Researcher: How does the starting design, a nanobody, sit on its target, the ubiquitin-like protein ATG12?

Target sequence: MYFISVNVLLKAAGDAPILKKKKYTLERNKRIAYISTFLSKLIKLESGESIFLYVNQSFAPALDSEVGSVFDCFGSDGKLVLHYCKSQAWG

Starting nanobody: QVQLQESGGGLVQAGGSLRLSCAASGRTLDNFPMGWFRQAPGTEREFVAAILVSGGTPYYADSVKGRFTISIDKAKNTVYLQMNSLKPEDTAVYYCAARDGSYRNVGWQYWGQGTQVTVSS

Computed backbone of the complex, before any changes:
Amino acid sequence: MYFISVNVLLKAAGDAPILKKKKYTLERNKRIAYISTFLSKLIKLESGESIFLYVNQSFAPALDSEVGSVFDCFGSDGKLVLHYCKSQAWG
Amino acid sequence: QVQLQESGGGLVQAGGSLRLSCAASGRTLDNFPMGWFRQAPGTEREFVAAILVSGGTPYYADSVKGRFTISIDKAKNTVYLQMNSLKPEDTAVYYCAARDGSYRNVGWQYWGQGTQVTVSS
């Protein structure tokens, strides 16, 4: 048994709406797809729209990646910063 | 506390392959994320690949996904980067890096000296 959680800071980019609450605590075993789905519901995406998540403007993590593993490699100051946007970002 | 030593760089023709190695010494790698970065002249250092030692989960920059494979041999405290289908754009000094999971600083704390990879057309 373990209950390790990670802190995630979600930042809007491009045309995506800014959330009231940006800081979240998630179980390590949640997948990136969980965050995508969660954001889609919060910002009430229309059918056919998608949310894209990015780490450090370097890459979009795979949707099946564990958040804890992404945090271990790319977290800083006790949190993982992910940018989200509605259109595929170039950079 | 952690010393990183790269090897395996060199000159290779486009379409070819190279395998880079990075041996770590000092502290054990059990919970250290390890990774590779590269820097071409006149550019910023860019992320290439990373691996979480404990779980073996790899991450790749979009530009190398499908061509490069990062792996780790925990018994030897060594991380590898297998680079296939090399392109002239892959020409750079490749740096091995490690981070200890401390949240005090932003990112990768330990760096090797770099190994030159040159891909000719």

Modeller: It gathers around a short target helix, Ser69 to Phe74, numbering sequentially along each chain rather than by an antibody scheme. The binder's Pro33 in CDR1, Ala50, Leu52 and Tyr59 in CDR2, and Arg99 in CDR3 meet that helix, while framework residues Phe47 and Asp62 reach the target's Phe59. All structures and shifts in binding here are computed, with no measurement to confirm them.

Researcher: What does p.Leu52Glu + p.Arg99His + p.Tyr103Ile do?

Modeller: It comes out behind in the prediction, with no reliable pose. In the starting design, our reference, Leu52 rests against the target's Ser69 and Cys73, Arg99 touches Cys73 and hydrogen-bonds to the Gly75 backbone, and Tyr103 has no steady partner. Glutamate may be awkward to bury and histidine too short, but the effects cannot be separated.

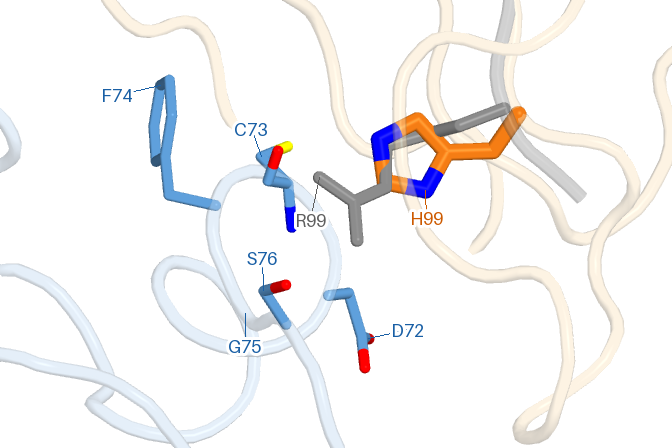
The p.Arg99His site near target Asp72 to Ser76, overlaid on the earlier pose, with the old side chain gray, the new one orange and target residues blue. In every panel, a dashed line is a polar contact in that particular model; the text follows the consensus of the predictions, so the two can differ.

Researcher: And p.Ala50Gly + p.Leu52Phe + p.Arg99Leu?

Modeller: The calculation disfavors it and cannot place it with confidence. Glycine removes the methyl group that meets the target's Phe74, phenylalanine adds bulk beside the helix, and leucine cannot make arginine's side-chain hydrogen bonds. Any of these might contribute.

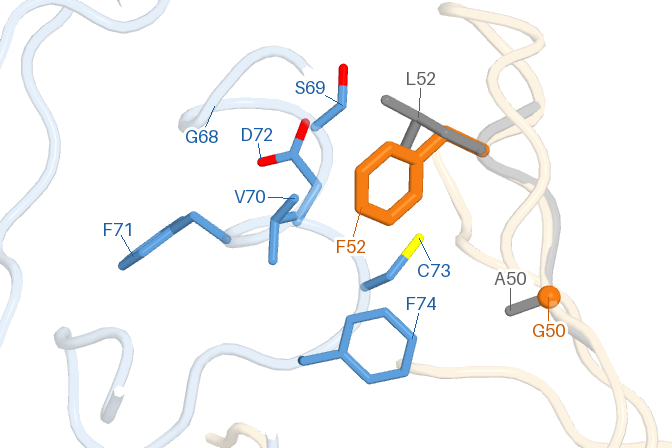
The p.Ala50Gly + p.Leu52Phe sites beside target Gly68 to Phe74, overlaid on the earlier pose.

Researcher: How does p.Pro33Leu + p.Tyr103Phe + p.Gly107Ile fare?

Modeller: It comes out behind, its position uncertain. In the reference, Pro33 lies against the target's Cys73, and Gly107 in CDR3 grazes Ser76. Larger side chains could crowd either spot, whereas position 103 loses only a hydroxyl.

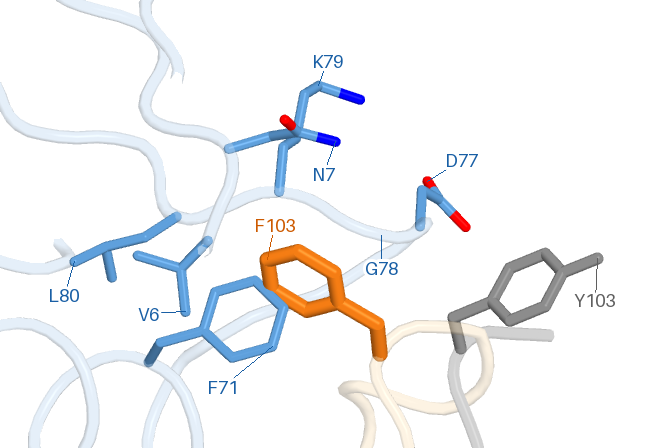
The p.Tyr103Phe site near target Val6, Asn7, Phe71 and Asp77 to Leu80, overlaid on the earlier pose.

Researcher: What about p.Tyr103Arg + p.Val106Gly?

Modeller: This pair comes out ahead in the prediction and becomes the reference. Arg103 only brushes the target's Phe3, and Gly106 lightly meets Gly75 as well as Ser76, which valine already grazed. The clearer gain is a hydrogen bond from the binder's unchanged Asn105 to the target's Gly78 backbone. My inference is that CDR3 settles differently, perhaps helped by glycine's flexibility.

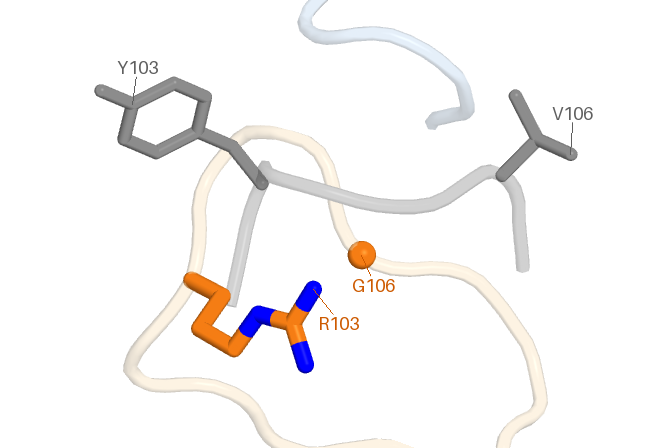
The p.Tyr103Arg + p.Val106Gly sites, with the old binder overlaid on the new pose and no target residue near enough to draw.

Researcher: From there, what does p.Leu52Tyr + p.Tyr59Trp + p.Asn105His give?

Modeller: It falls far behind in the prediction, and no dependable pose emerges. The binder's Tyr59 normally nestles among the target's Phe59, Val70, Cys73 and Phe74. Enlarging both it and Leu52 may overfill that hydrophobic area. Asn105, which lies against the target's Asp77 and bonds to Gly78, changes too.

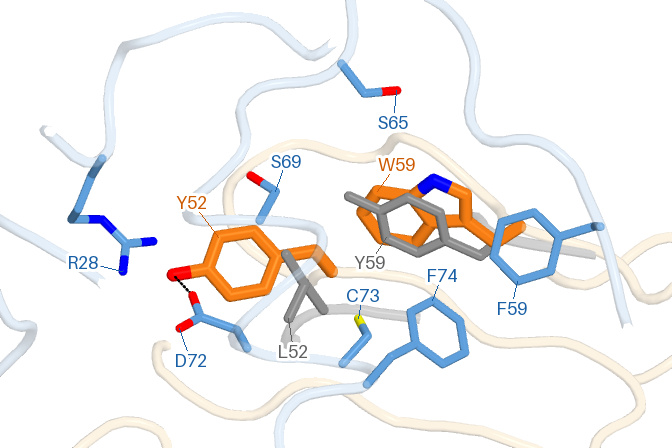
The p.Leu52Tyr + p.Tyr59Trp sites with target Phe59, Ser69, Cys73 and Phe74.

Researcher: And p.Arg99Tyr + p.Arg103Lys?

Modeller: The calculation disfavors it, leaving the pose unresolved. In this reference, Arg99 hydrogen-bonds to the target backbone at Asp72, Cys73 and Gly75. Arginine suits a helix end, where carbonyl oxygens lie exposed, and tyrosine cannot match its spread of donors. That seems likelier to matter than the conservative change at 103, though neither is isolated.

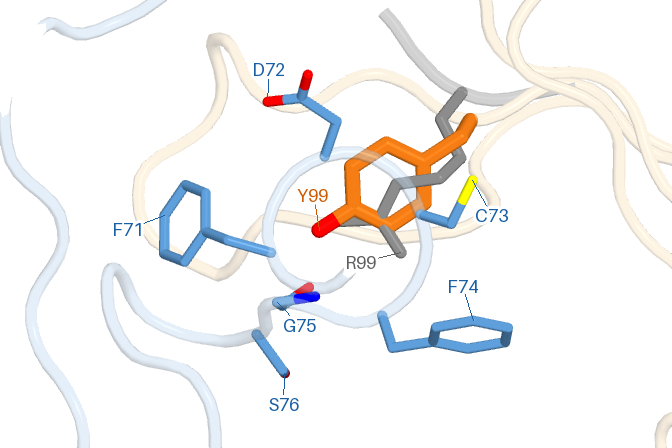
The p.Arg99Tyr site beside target Phe71 to Ser76, overlaid on the earlier pose.

Researcher: What happens with p.Arg99Thr + p.Gly101Phe + p.Arg104Asn?

Modeller: It is strongly disfavored, with no trustworthy placement. Besides Arg99, it removes Arg104, which lies along the target's Phe3, Phe71 and Gly78 and hydrogen-bonds to the Ser5 backbone. The shorter replacements probably lack the reach. Phenylalanine also adds a ring where Gly101 just skims the target's Met1 and Phe3.

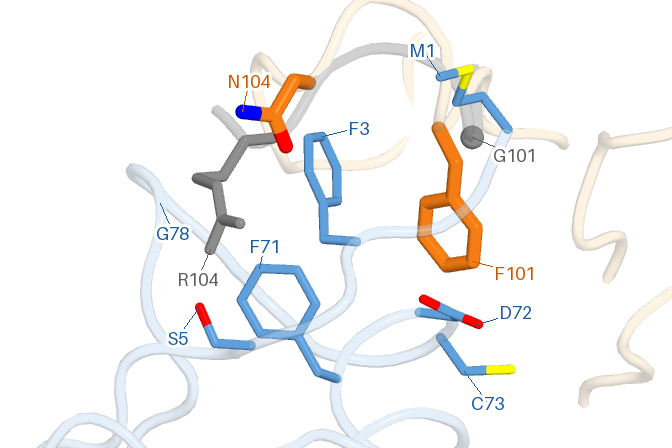
The p.Gly101Phe + p.Arg104Asn sites near target Met1, Phe3, Ser5 and Phe71, overlaid on the earlier pose.

Researcher: How about p.Asn31Tyr + p.Ala50Tyr?

Modeller: That comes out far behind, and the model cannot settle on a pose. Asn31 in CDR1 only grazes the target's Met1, while Ala50 lightly touches Cys73 and Phe74. A light contact need not mean spare room, and I suspect tyrosine is too large at 50.

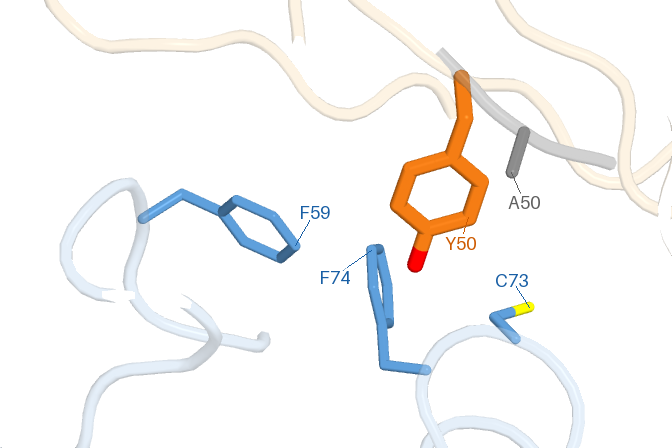
The p.Ala50Tyr site with target Phe59, Cys73 and Phe74.

Researcher: What does p.Tyr59Ser + p.Ser102Met do?

Modeller: The prediction puts it behind, without a convincing pose. Serine removes the binder's ring from the hydrophobic patch around the target's Phe59 and Phe74, plausibly leaving a gap. Ser102 in CDR3 has only glancing contact with the target's Met1 and Phe3, so methionine's part is unclear.

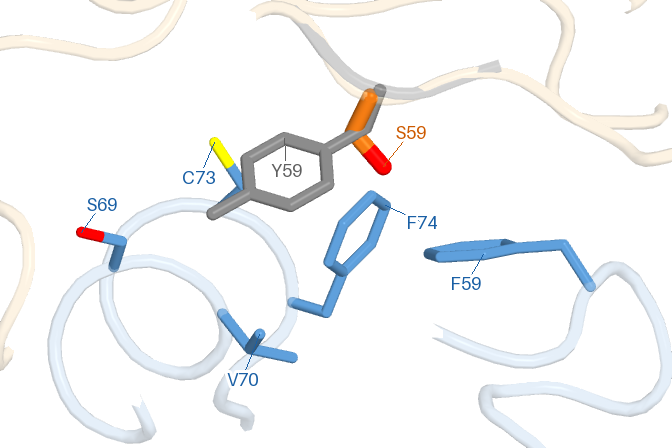
The p.Tyr59Ser site facing target Phe59, Val70, Cys73 and Phe74, overlaid on the earlier pose.

Researcher: And p.Ala50Leu + p.Leu52Pro + p.Tyr59His?

Modeller: It is heavily disfavored, and its placement is unreliable. All of these CDR2 positions face the target helix. Leucine may crowd position 50, proline may distort the backbone, and histidine offers the hydrophobic patch a smaller, more polar ring.

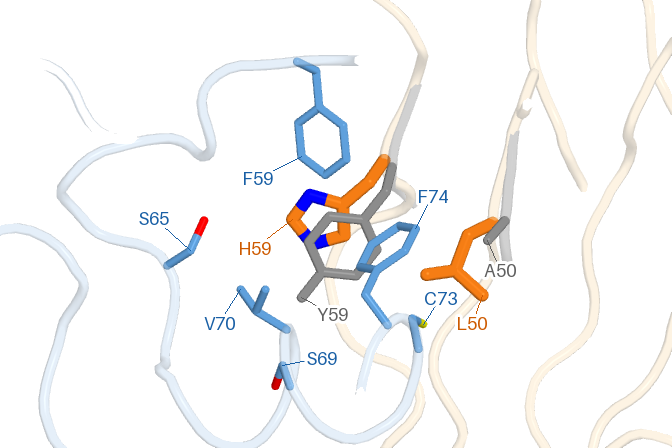
The p.Ala50Leu + p.Tyr59His sites near target Phe59, Val70, Cys73 and Phe74, overlaid on the earlier pose.

Researcher: Where does p.Leu52Val + p.Gly101Ser + p.Arg104Asp land?

Modeller: It lands behind the reference, with no firm pose. Valine shortens the reach toward the target's Ser69 and Cys73, and serine adds a small polar group at 101. Aspartate puts a short, negative side chain where arginine lies against the target's Phe3 and Phe71, probably a poor match.

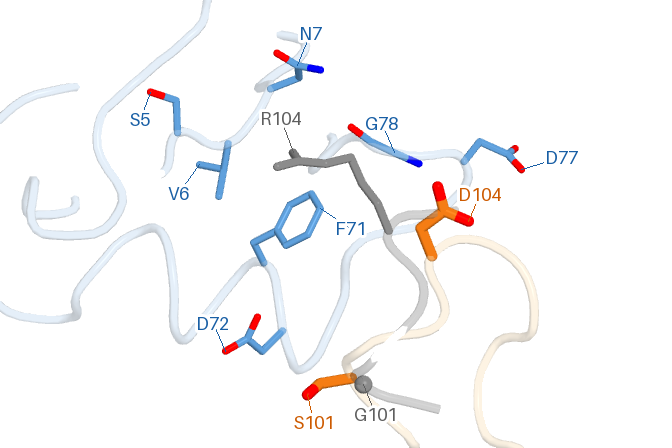
The p.Gly101Ser + p.Arg104Asp sites with target Ser5 to Asn7, Phe71, Asp72 and Gly78.

Researcher: What about p.Arg99Asn + p.Arg104Ile?

Modeller: The calculation strongly disfavors it and yields no credible pose. Both arginines hydrogen-bond to the target backbone, Arg99 at the helix end and Arg104 at Ser5. Asparagine is much shorter and isoleucine's side chain has no donor, so both anchors are probably lost.

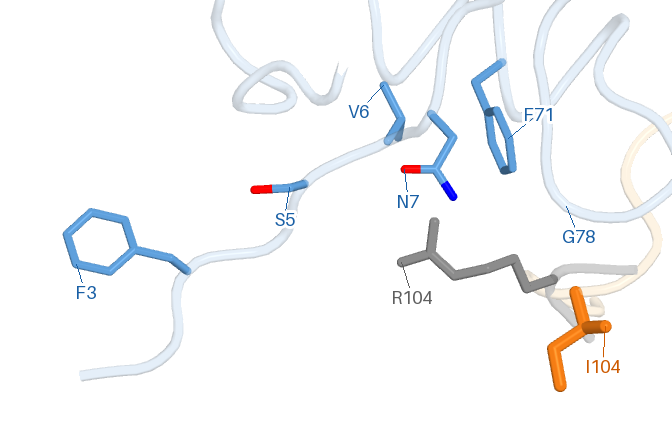
The p.Arg104Ile site with target Phe3, Ser5 to Asn7, Phe71 and Gly78.

Researcher: How does p.Gly55Lys + p.Thr57Ile + p.Trp108Tyr compare?

Modeller: It is favored by the calculation and takes over as the reference. Positions 55 and 57 in CDR2 previously have no steady contact. Now Lys55 forms a salt bridge with the target's Glu66, though it also nears the like-charged Arg28, and Ile57 brushes Ser69. In CDR3, tryptophan's faint touch on the target's Cys73 gives way to a hydrogen bond from Tyr108 to that residue's backbone. The new polar contacts could explain the gain, but the credit is shared.

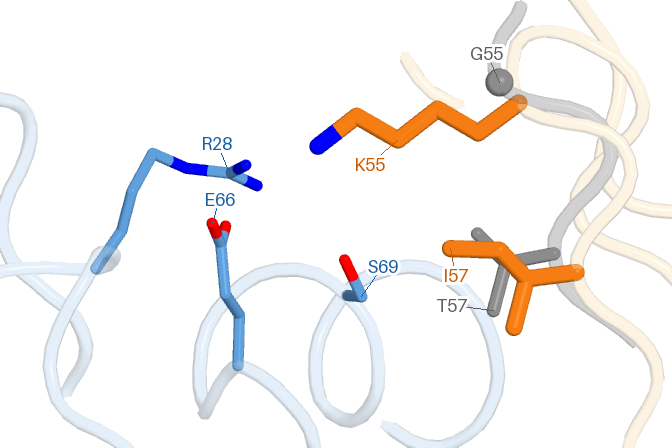
The p.Gly55Lys + p.Thr57Ile sites with target Arg28, Glu66 and Ser69.

Researcher: And p.Pro33Ala + p.Gly101Ile?

Modeller: This comes out ahead in the prediction and is carried forward. Ala33 keeps proline's contact with the target's Cys73 but gives up Asp72, which Ile101 now leans against, where glycine has no steady contact. The binder's Leu52 and Arg99 both stop packing against Cys73. Isoleucine may cover the helix edge better, but this mix of gains and losses does not clearly explain the result.

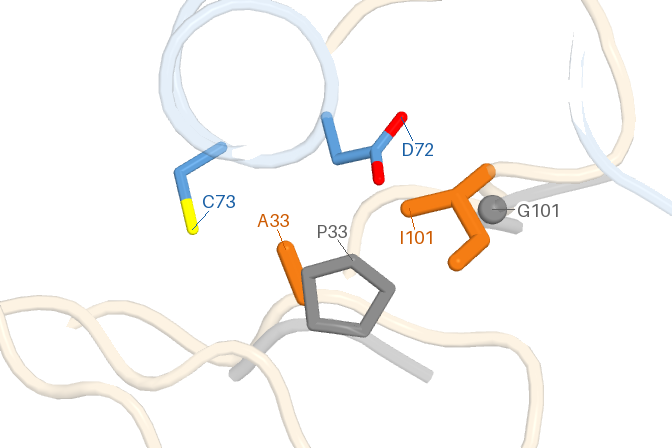
The p.Pro33Ala + p.Gly101Ile sites with target Asp72 and Cys73.

Researcher: What does p.Arg104Tyr + p.Asn105Tyr bring?

Modeller: It comes out about level, so the reference stays. Tyr104 trades arginine's bond to the target's Ser5 for hydrogen bonds to Asn7 and Gly78, and spreads beyond Phe3 onto Val6, Phe71 and Gly78. Tyr105 keeps the backbone pairing with the target's Asp77 and adds packing there and on Gly78. The broader contact brings no predicted advantage.

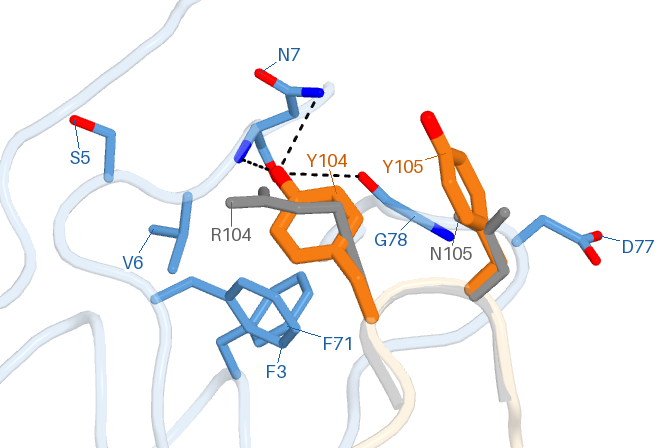
The p.Arg104Tyr + p.Asn105Tyr sites with target Phe3, Val6, Asn7, Phe71, Asp77 and Gly78.

Researcher: And p.Asp30Ser + p.Arg104Tyr?

Modeller: The calculation disfavors this pairing. Position 30 in CDR1 has no steady contact either way. Tyr104 again bonds to the target's Asn7 and Gly78, but here lacks the Phe3 packing as well as the Ser5 bond. That may be the cost, although an indirect effect of Ser30 remains possible.

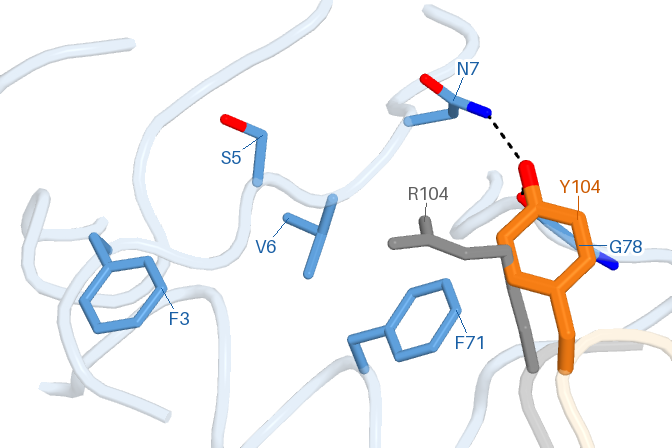
The p.Arg104Tyr site with target Phe3, Ser5, Asn7, Phe71 and Gly78.

Researcher: How does p.Ser102Gln + p.Arg104Leu do?

Modeller: It comes out behind. Gln102 loses serine's light touch on the target's Met1 and Phe3. Leu104 meets the target's Phe71 and pairs its backbone with Gly78, but leaves Phe3 and Ser5. As in the previous round, letting go of that part of the target may matter.

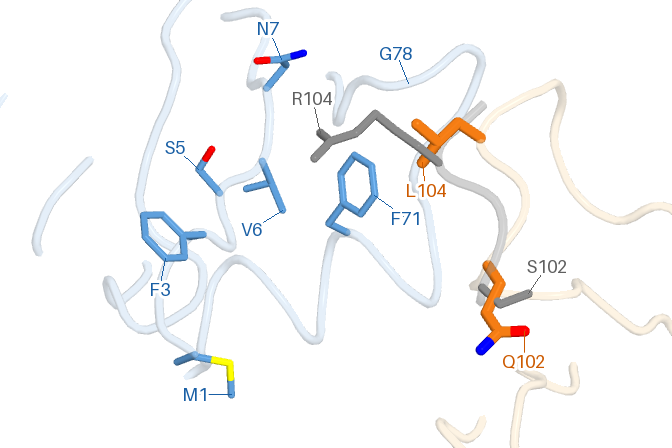
The p.Ser102Gln + p.Arg104Leu sites with target Met1, Phe3, Ser5, Phe71 and Gly78.

Researcher: What about p.Ser102Arg + p.Asn105Tyr?

Modeller: The prediction is essentially unchanged, and the reference stands. Arg102 skims the target's Met1 and Phe3 just as serine does. Tyr105 adds contact with the target's Asp77 and Gly78 while preserving the main-chain bond to Asp77, which needs no particular side chain and may explain the tolerance.

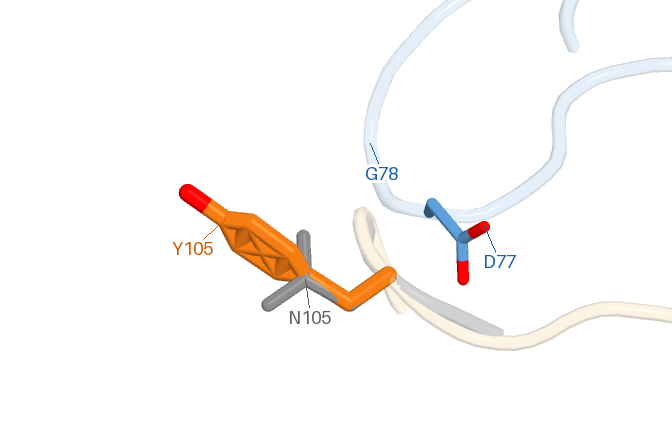
The p.Asn105Tyr site with target Asp77 and Gly78.

Researcher: And p.Ala50Val + p.Ile57Thr + p.Asn105His?

Modeller: It is disfavored by the calculation. Val50 touches the target's Cys73 as well as Phe74, while Thr57 loses the light contact with Ser69. His105 lies against the target's Asp77 and Gly78, bonding to the Gly78 backbone instead of pairing with Asp77. The binder's Leu52 shifts from target Asp72 to Cys73, and Lys55 gains a hydrogen bond to Ser69. These exchanges give no clear cause.

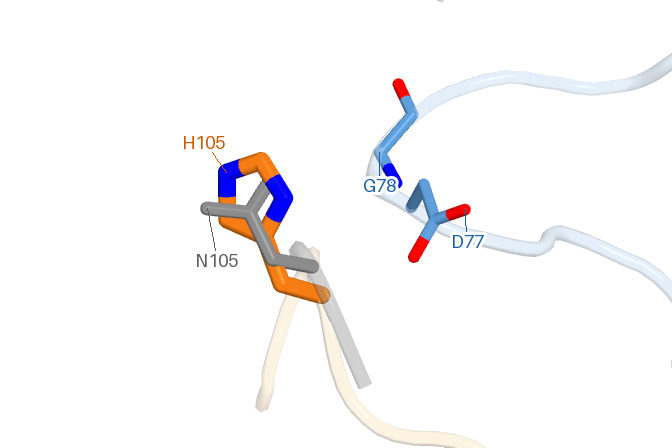
The p.Asn105His site with target Asp77 and Gly78.

Researcher: Which design is best overall?

Modeller: The one carrying p.Pro33Ala + p.Gly55Lys + p.Thr57Ile + p.Gly101Ile + p.Tyr103Arg + p.Val106Gly + p.Trp108Tyr. It comes out far ahead of the start in the prediction, with a confidently modelled interface.

Its sequence: QVQLQESGGGLVQAGGSLRLSCAASGRTLDNFAMGWFRQAPGTEREFVAAILVSKGIPYYADSVKGRFTISIDKAKNTVYLQMNSLKPEDTAVYYCAARDISRRNGGYQYWGQGTQVTVSS

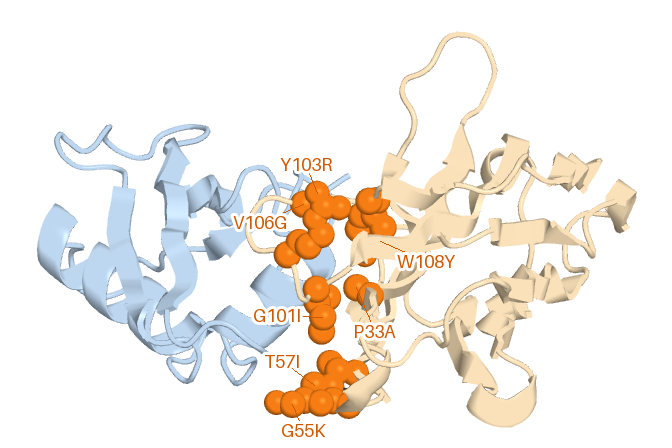
The whole final complex, with the target pale blue, the binder pale orange and side chains that differ from the start as orange spheres.

Researcher: So what does this target want from a binder?

Modeller: The predictions favor hydrophobic cover for the target's Phe59, Val70, Cys73 and Phe74, supplied by the binder's aromatic Phe47 and Tyr59 and small Ala33 and Ala50. Aliphatic Leu52 and Ile101 flank the helix at the target's Asp72.

They also favor hydrogen bonds to exposed target backbone: long Arg99 to Asp72 and Gly75, Tyr108 to Cys73, and Arg104 to Ser5 while it lies against Phe3. The binder's main chain pairs with target Ser58 through Asp62, and with Asp77 through position 105, where asparagine and tyrosine both appear acceptable. Lys55 is less certain, since its salt bridge to the target's Glu66 is absent from the final model while Arg28 remains close.

The predictions argue against replacing the binder's Arg99, Leu52 or Tyr59, enlarging Ala50, or putting a short side chain at 104. Those replacements always come in combination, so each warning is an inference. Extra contacts alone are no assurance of stronger predicted binding, especially when they displace existing ones.